The target is a response regulator transcription factor from Hoeflea sp., and the sequence shown may be one domain of it: MQIAIVDDHPLFLDGLTALLSRIDESFEIVAFSSGTELLSSMSADTDNPVPELVISDLSMKPINGLALLSSLRAKGFDRPFILVSGVDETLSATELEASGAFAFVSKSADLPTFRDVIISALEPEPTSSKDRIRLPPGATRCSPPDYQVTTLTPRQIEIMQIIVDGGTNRDVAGKLNISENTVKSHLRQIFQVLGVNKRTSCISKARSLGLI
The starting binder is a 66-residue minibinder: SINPYDDFSEEEIQRVLRIFVDVFYGDSEEAIKEFEKLIKELDVEPEIRKRLEEHLEELKEIAKQQ
All structures and outcomes described here are computed from models of the complex; none is measured by experiment.

The first variant changes F to L at position 20, in helix 1 of the binder. It is a poorer predicted binder than the reference, which is the best design so far and at this point the starting design. In the reference, F20 packs against L11 and F12 of the target, and L20 reaches the same two residues. The contact list therefore does not separate the two side chains. The loss may reflect the aromatic ring, which offers a broader, flatter surface to these nonpolar neighbors than leucine does. F20 stays in the reference.

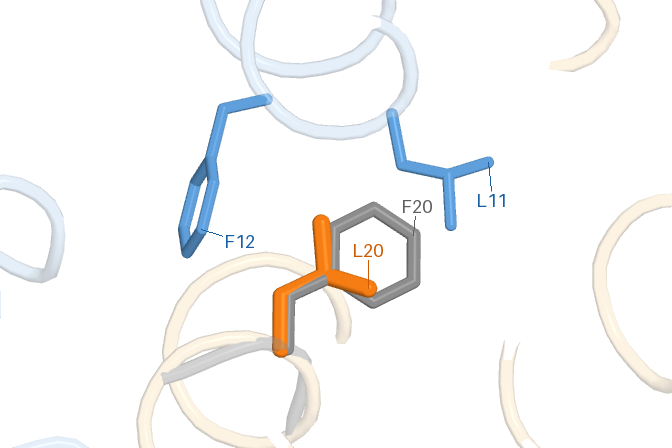
Close-up of F20L with target residues L11 and F12, the old binder laid onto the new pose; the old side chain is gray, the new one orange and the target's residues blue. Each close-up shows one of several predicted models, with close polar atoms joined by dashes; the text counts only contacts that most of the models share.

The next variant carries R to K at position 18, also in helix 1. Predicted affinity is essentially unchanged, and the reference stands. R18 lies at the edge of the interface, with only a marginal contact to the target's S108, and K18 makes the same marginal contact. Nearby, the binder's V21 gains packing against S108, with no visible benefit. Both side chains are long and positively charged, which probably explains why the swap matters so little.

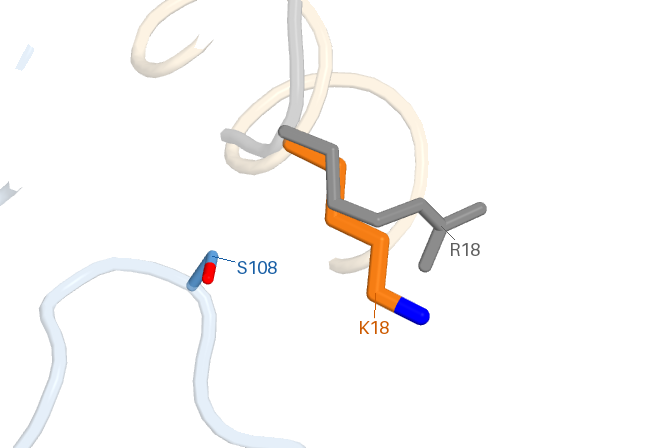
Close-up of R18K with target residue S108.

At position 59, in helix 3, L is changed to E. The change is predicted to destabilize the complex strongly, and it is not kept. L59 packs on the target's L11. E59 makes more contacts, not fewer: it touches H9, P10 and L11 and hydrogen-bonds to H9 and to the backbone of L11. Elsewhere, the binder's Y5 and I13 gain packing on G15, the backbone of Y5 gains a hydrogen bond to R22, and L17 loses its contact with L16. A likely reason for the poor result is the cost of placing a negative charge where a nonpolar side chain had met a nonpolar residue. The variant shows that a longer list of contacts need not mean stronger predicted binding.

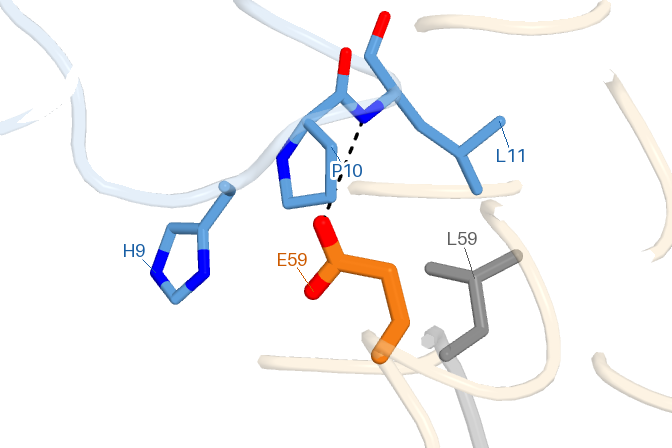
Close-up of L59E with target residues H9, P10 and L11, the old binder laid onto the new pose.

I to E at position 13, in helix 1, is computed to be highly unfavorable, so I13 remains. In the reference, I13 packs on A18 and L19 of the target, a small nonpolar patch. The model does not place E13 reliably, so no new contacts can be read from it. The inference is that a charged side chain is a poor substitute for a greasy one against alanine and leucine.

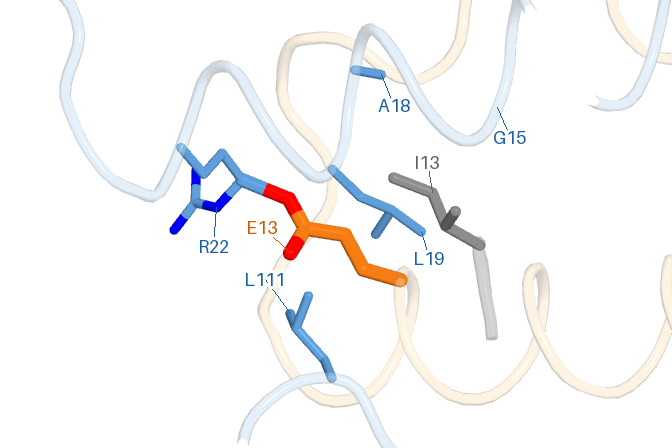
Close-up of I13E with target residues G15, A18, L19, R22 and L111.

A second change at position 59 replaces L with F. Computed binding goes down sharply, and L59 is retained. F59 still packs on the target's L11, as leucine does. Y5 of the binder gains a contact with G15, while L17 loses one with L16. Since F59 is nonpolar too, lack of greasiness cannot be the fault; the larger, rigid ring may simply fit less well here, although the contacts do not prove it.

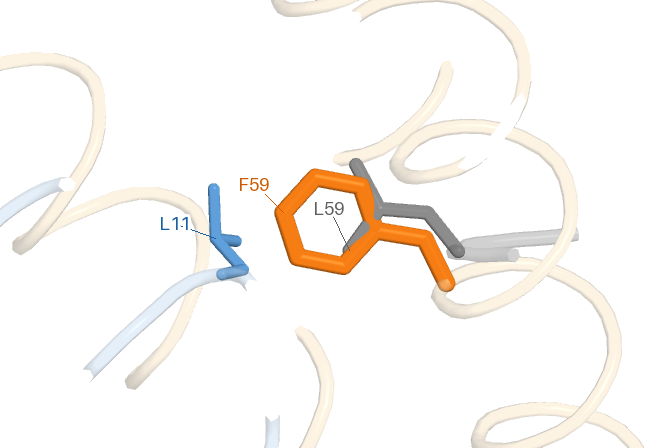
Close-up of L59F with target residue L11.

The variant with F to Y at position 35, in helix 2, is a better predicted binder, and it becomes the new reference. Neither F35 nor Y35 makes a steady contact with the target in this comparison. The only listed gain is at another position, where the binder's E10 now packs on R22. The change adds a single hydroxyl group to the ring, and the contacts do not explain why that helps.

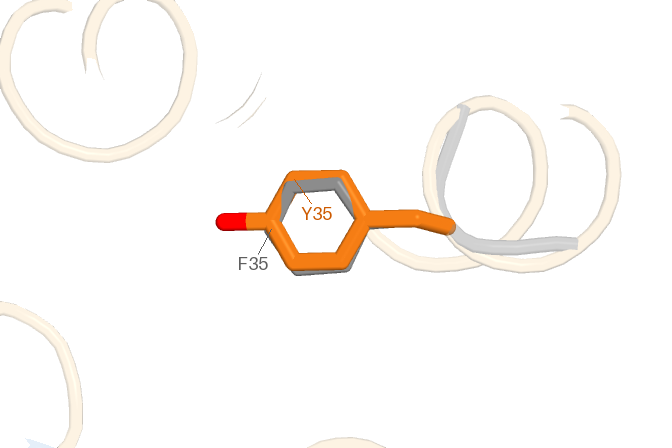
Close-up of F35Y, the old binder laid onto the new pose, with no target residue close enough to be drawn.

With Y35 in place, F is changed to Y at position 8, in the loop ahead of helix 1. The variant is predicted to bind far more weakly, and the reference keeps F8. The backbone of residue 8 hydrogen-bonds to the target's R22 both before and after, so that link is not what is lost. Around it, P4 gains packing on D14, Y5 on G15 and Q14 on L19, while E10 loses its contact with R22 and Y25 its hydrogen bond to K107. The added hydroxyl may be unwelcome where F8 sits, but the contacts leave the size of the drop unexplained.

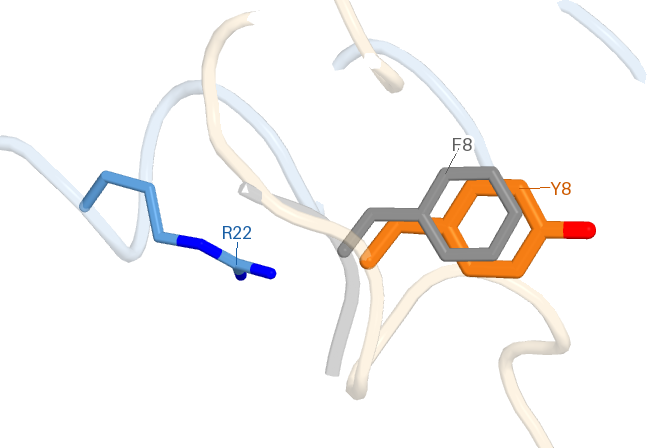
Close-up of F8Y with target residue R22.

Position 5, in the same loop, changes from Y to H. This too is computed to be strongly unfavorable, and the reference does not move. Y5 packs on the target's D14, whereas H5 has no dependable position in the model. Histidine has a smaller, more polar ring than tyrosine, so the variant probably gives up some of the aromatic surface that rests here.

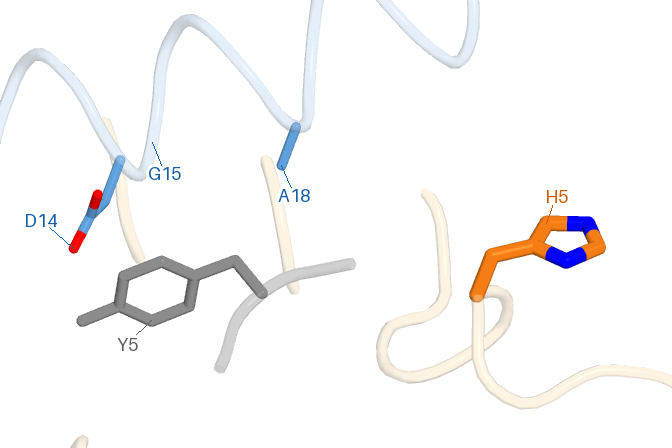
Close-up of Y5H with target residues D14, G15 and A18, the variant laid onto the earlier design's pose.

Position 20 returns, now with F to K. Predicted affinity falls steeply, further evidence for F20, which stays. In the current reference, F20 packs on L11 of the target; the model cannot settle where K20 goes. A positively charged side chain is likely to be a poor partner for a nonpolar leucine, and the predicted penalty is larger than the one for leucine at the same position.

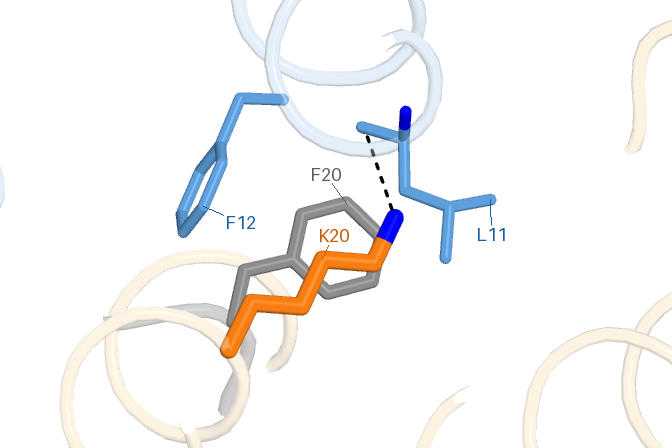
Close-up of F20K with target residues L11 and F12.

Y to F at position 25, toward the end of helix 1, removes one hydroxyl group. The result is a poorer predicted binder, and Y25 is kept. Y25 packs on G86, V87 and K107 of the target and hydrogen-bonds to K107; F25 keeps only the packing on G86. F20 and V21 of the binder gain contacts with F12, while E10 loses R22 and L17 loses F12. The missing hydroxyl, and with it the hydrogen bond to K107, is the plainest candidate for the loss.

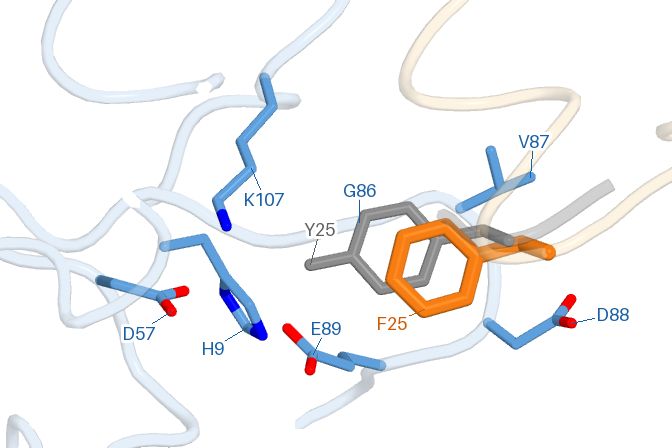
Close-up of Y25F with target residues H9, D57, G86, V87, D88, E89 and K107.

At position 59, L is now changed to W. The complex is predicted to be greatly destabilized, and the reference is unaltered. W59 packs on the target's L11, just as L59 does. F20 gains packing on F12, but E10 loses R22 and Y25 loses its hydrogen bond to K107. As with phenylalanine, the likeliest objection is bulk, since the contact with L11 survives.

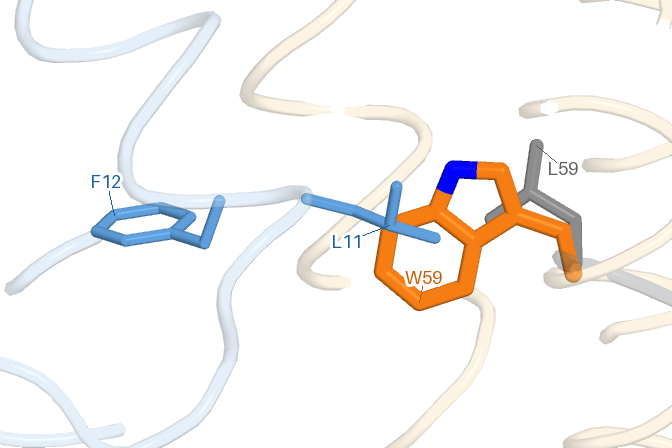
Close-up of L59W with target residues L11 and F12, the old binder laid onto the new pose.

Q to Y at position 14, in helix 1, leaves computed binding about where it was, and the change is not carried forward. Q14 packs on L111 of the target. Y14 keeps that contact, adds packing on D110 and forms a hydrogen bond to the backbone of A109. These additions bring no predicted gain, and the contacts do not show what offsets them.

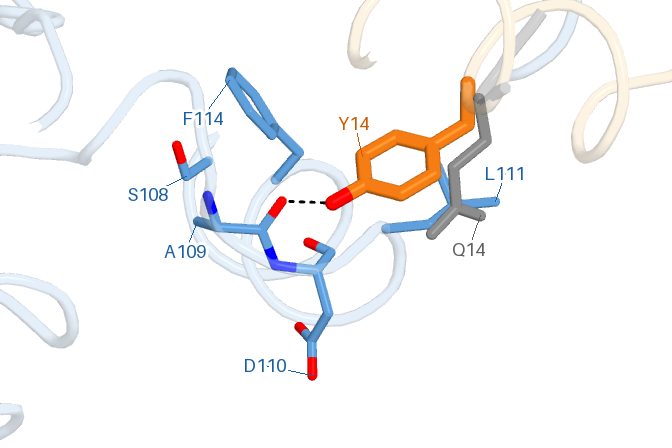
Close-up of Q14Y with target residues S108, A109, D110, L111 and F114.

The variant with E to H at position 10, near the start of helix 1, is predicted to be a weaker binder, so E10 remains. E10 packs on R22 and L111 of the target and forms a salt bridge with R115. H10 retains only the packing on L111. Elsewhere F20 and V21 gain contacts with F12, and Y25 loses its hydrogen bond to K107. The simplest inference is that a negative charge suits a spot between two arginines, and histidine does not supply one.

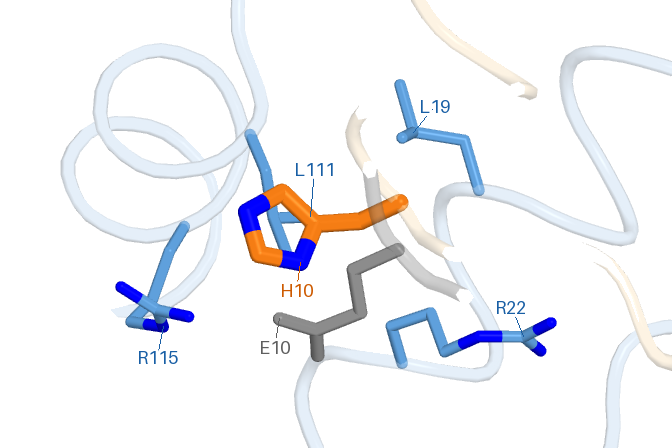
Close-up of E10H with target residues L19, R22, L111 and R115.

In helix 1, F is changed to M at position 24. The change is computed to be favorable, and the variant, which also carries Y35, becomes the reference. This happens despite an apparent loss: F24 packs on H9, L11 and F12 of the target, while M24 makes only a slight contact with H9. Other parts of the binder gain, with P4 packing on D14 and both Y5 and I13 on G15. E10 loses R22, and Y25 loses its hydrogen bond to K107. Methionine is slimmer and more flexible than phenylalanine, which may let the rest of the interface settle better, but the contacts only hint at this.

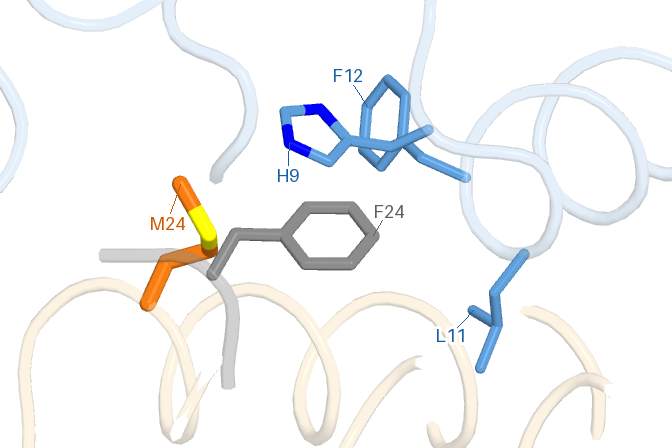
Close-up of F24M with target residues H9, L11 and F12.

Position 35 is changed again, from Y to R. Computed binding drops by a large margin, and Y35 stays. In the current reference, Y35 packs on the target's L11, a contact not seen when tyrosine was introduced. R35 is not placed with confidence. A positive charge is probably ill suited to a position facing a nonpolar leucine.

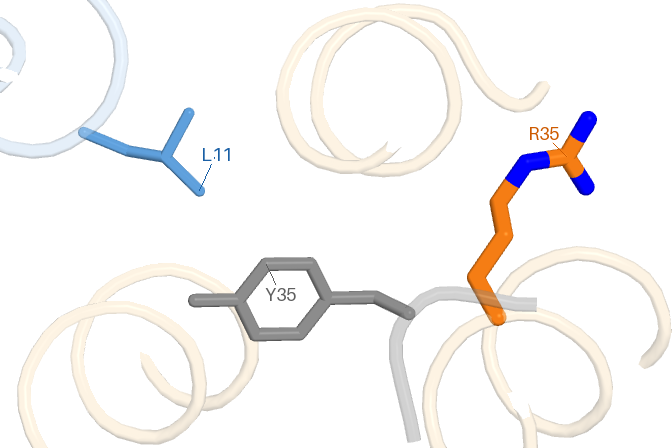
Close-up of Y35R with target residue L11, the variant laid onto the earlier design's pose.

P to V at position 4, in the loop before helix 1, makes no clear difference to predicted affinity, and the reference retains proline. P4 packs on the target's D14, and V4 reaches it only weakly. V21 also loses its contact with S108. Both side chains are small and nonpolar, and the contact with D14 appears to contribute little.

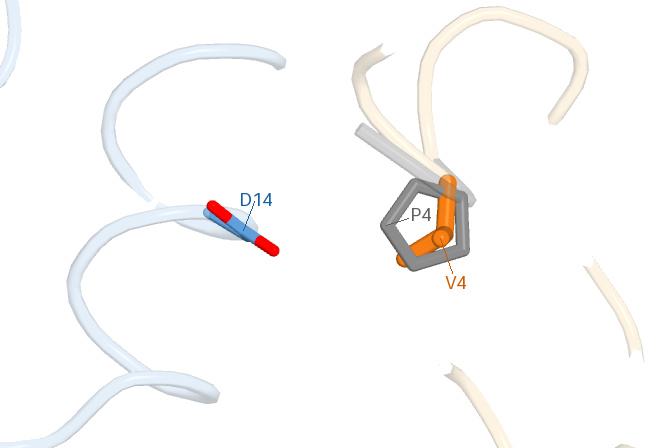
Close-up of P4V with target residue D14.

L to W at position 59 is tried once more, this time beside M24. The variant is again a much poorer predicted binder, and L59 holds its place. W59 keeps the packing on L11 of the target. Q14 gains D110 and M24 gains firmer packing on H9, while P4 loses D14, I13 loses G15 and V16 loses L11. The slimmer residue at position 24 therefore does not make room for tryptophan at 59, if bulk is indeed the problem.

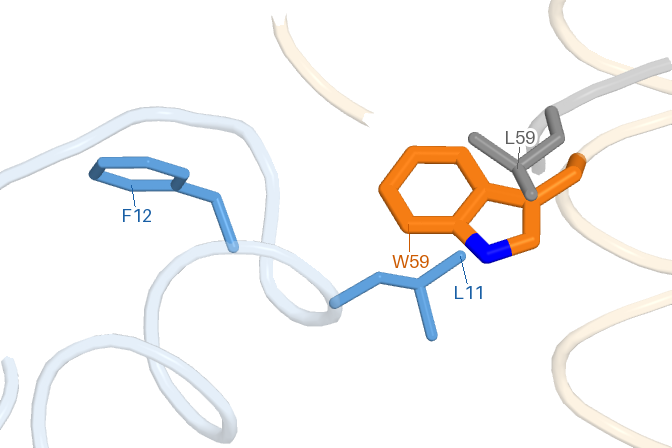
Close-up of L59W beside M24, with target residues L11 and F12.

In helix 3, H is changed to M at position 55. The change is predicted to weaken binding greatly, and it is not adopted. H55 packs on P10, L11 and D14 of the target and hydrogen-bonds to D14. M55 keeps all the packing but cannot keep the hydrogen bond. Y5 gains L11, M24 gains H9 and Y25 gains a hydrogen bond to E89, while E58 loses L11. Losing a polar partner for the acidic D14 is the likeliest cause.

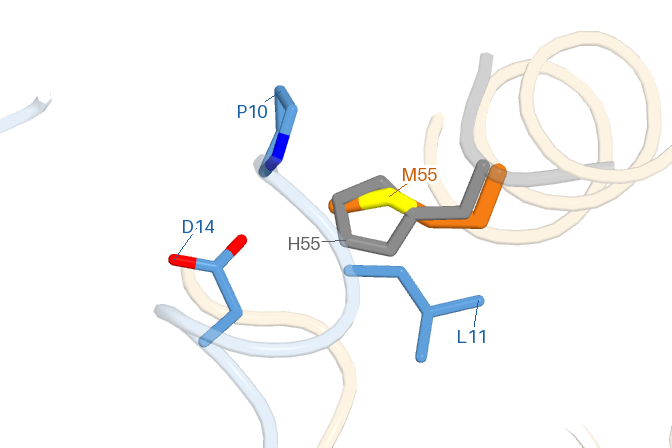
Close-up of H55M with target residues P10, L11 and D14.

The best design overall is therefore the one with two changes from the start, F to Y at position 35 and F to M at position 24, and it is predicted to bind far better than the starting design: SINPYDDFSEEEIQRVLRIFVDVMYGDSEEAIKEYEKLIKELDVEPEIRKRLEEHLEELKEIAKQQ

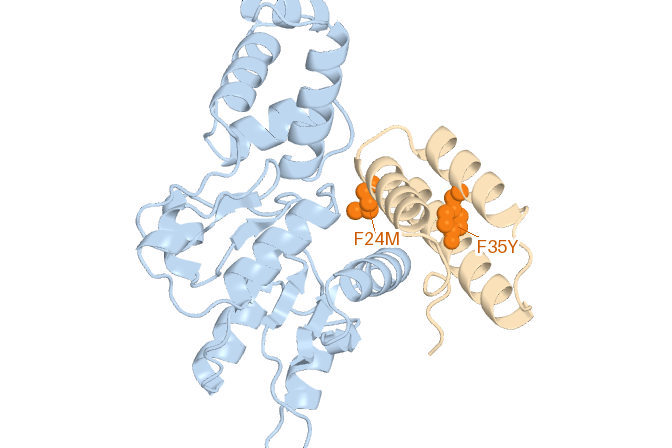
The whole final complex, with the target pale blue, the binder pale orange and the side chains that differ from the start shown as orange spheres.

Taken together, the predictions favor a binder that presents a nonpolar face to the target's P10, L11, F12, A18 and L19, edged with polar groups for its charged residues. Position 59 is the most exacting: leucine is favored over glutamate, phenylalanine and tryptophan, so the site seems to want a nonpolar side chain of modest size. Position 20 favors phenylalanine, with leucine poorer and lysine much poorer. Position 13 should stay nonpolar, at least in preference to glutamate.

Around the target's D14, the predictions favor histidine at 55, which can hydrogen-bond, and tyrosine at 5. The binder's N3 and R51 also bond to D14 in the final model, but neither was varied. Glutamate at 10 and tyrosine at 25 are each favored over the one alternative tried. Both were tested before M24 arrived, however, and their bonds to R115 and K107 are absent from the final interface, so the reasons inferred for them may no longer hold.

Tyrosine at 35 and methionine at 24 are favored over phenylalanine for reasons the contacts do not settle, and phenylalanine at 8 is favored over tyrosine with equally little explanation. Positions 4, 14 and 18 tolerate the single swaps tried there. What the predictions advise against is charge facing the nonpolar patch, bulky rings at 59, and counting contacts as a stand-in for predicted affinity.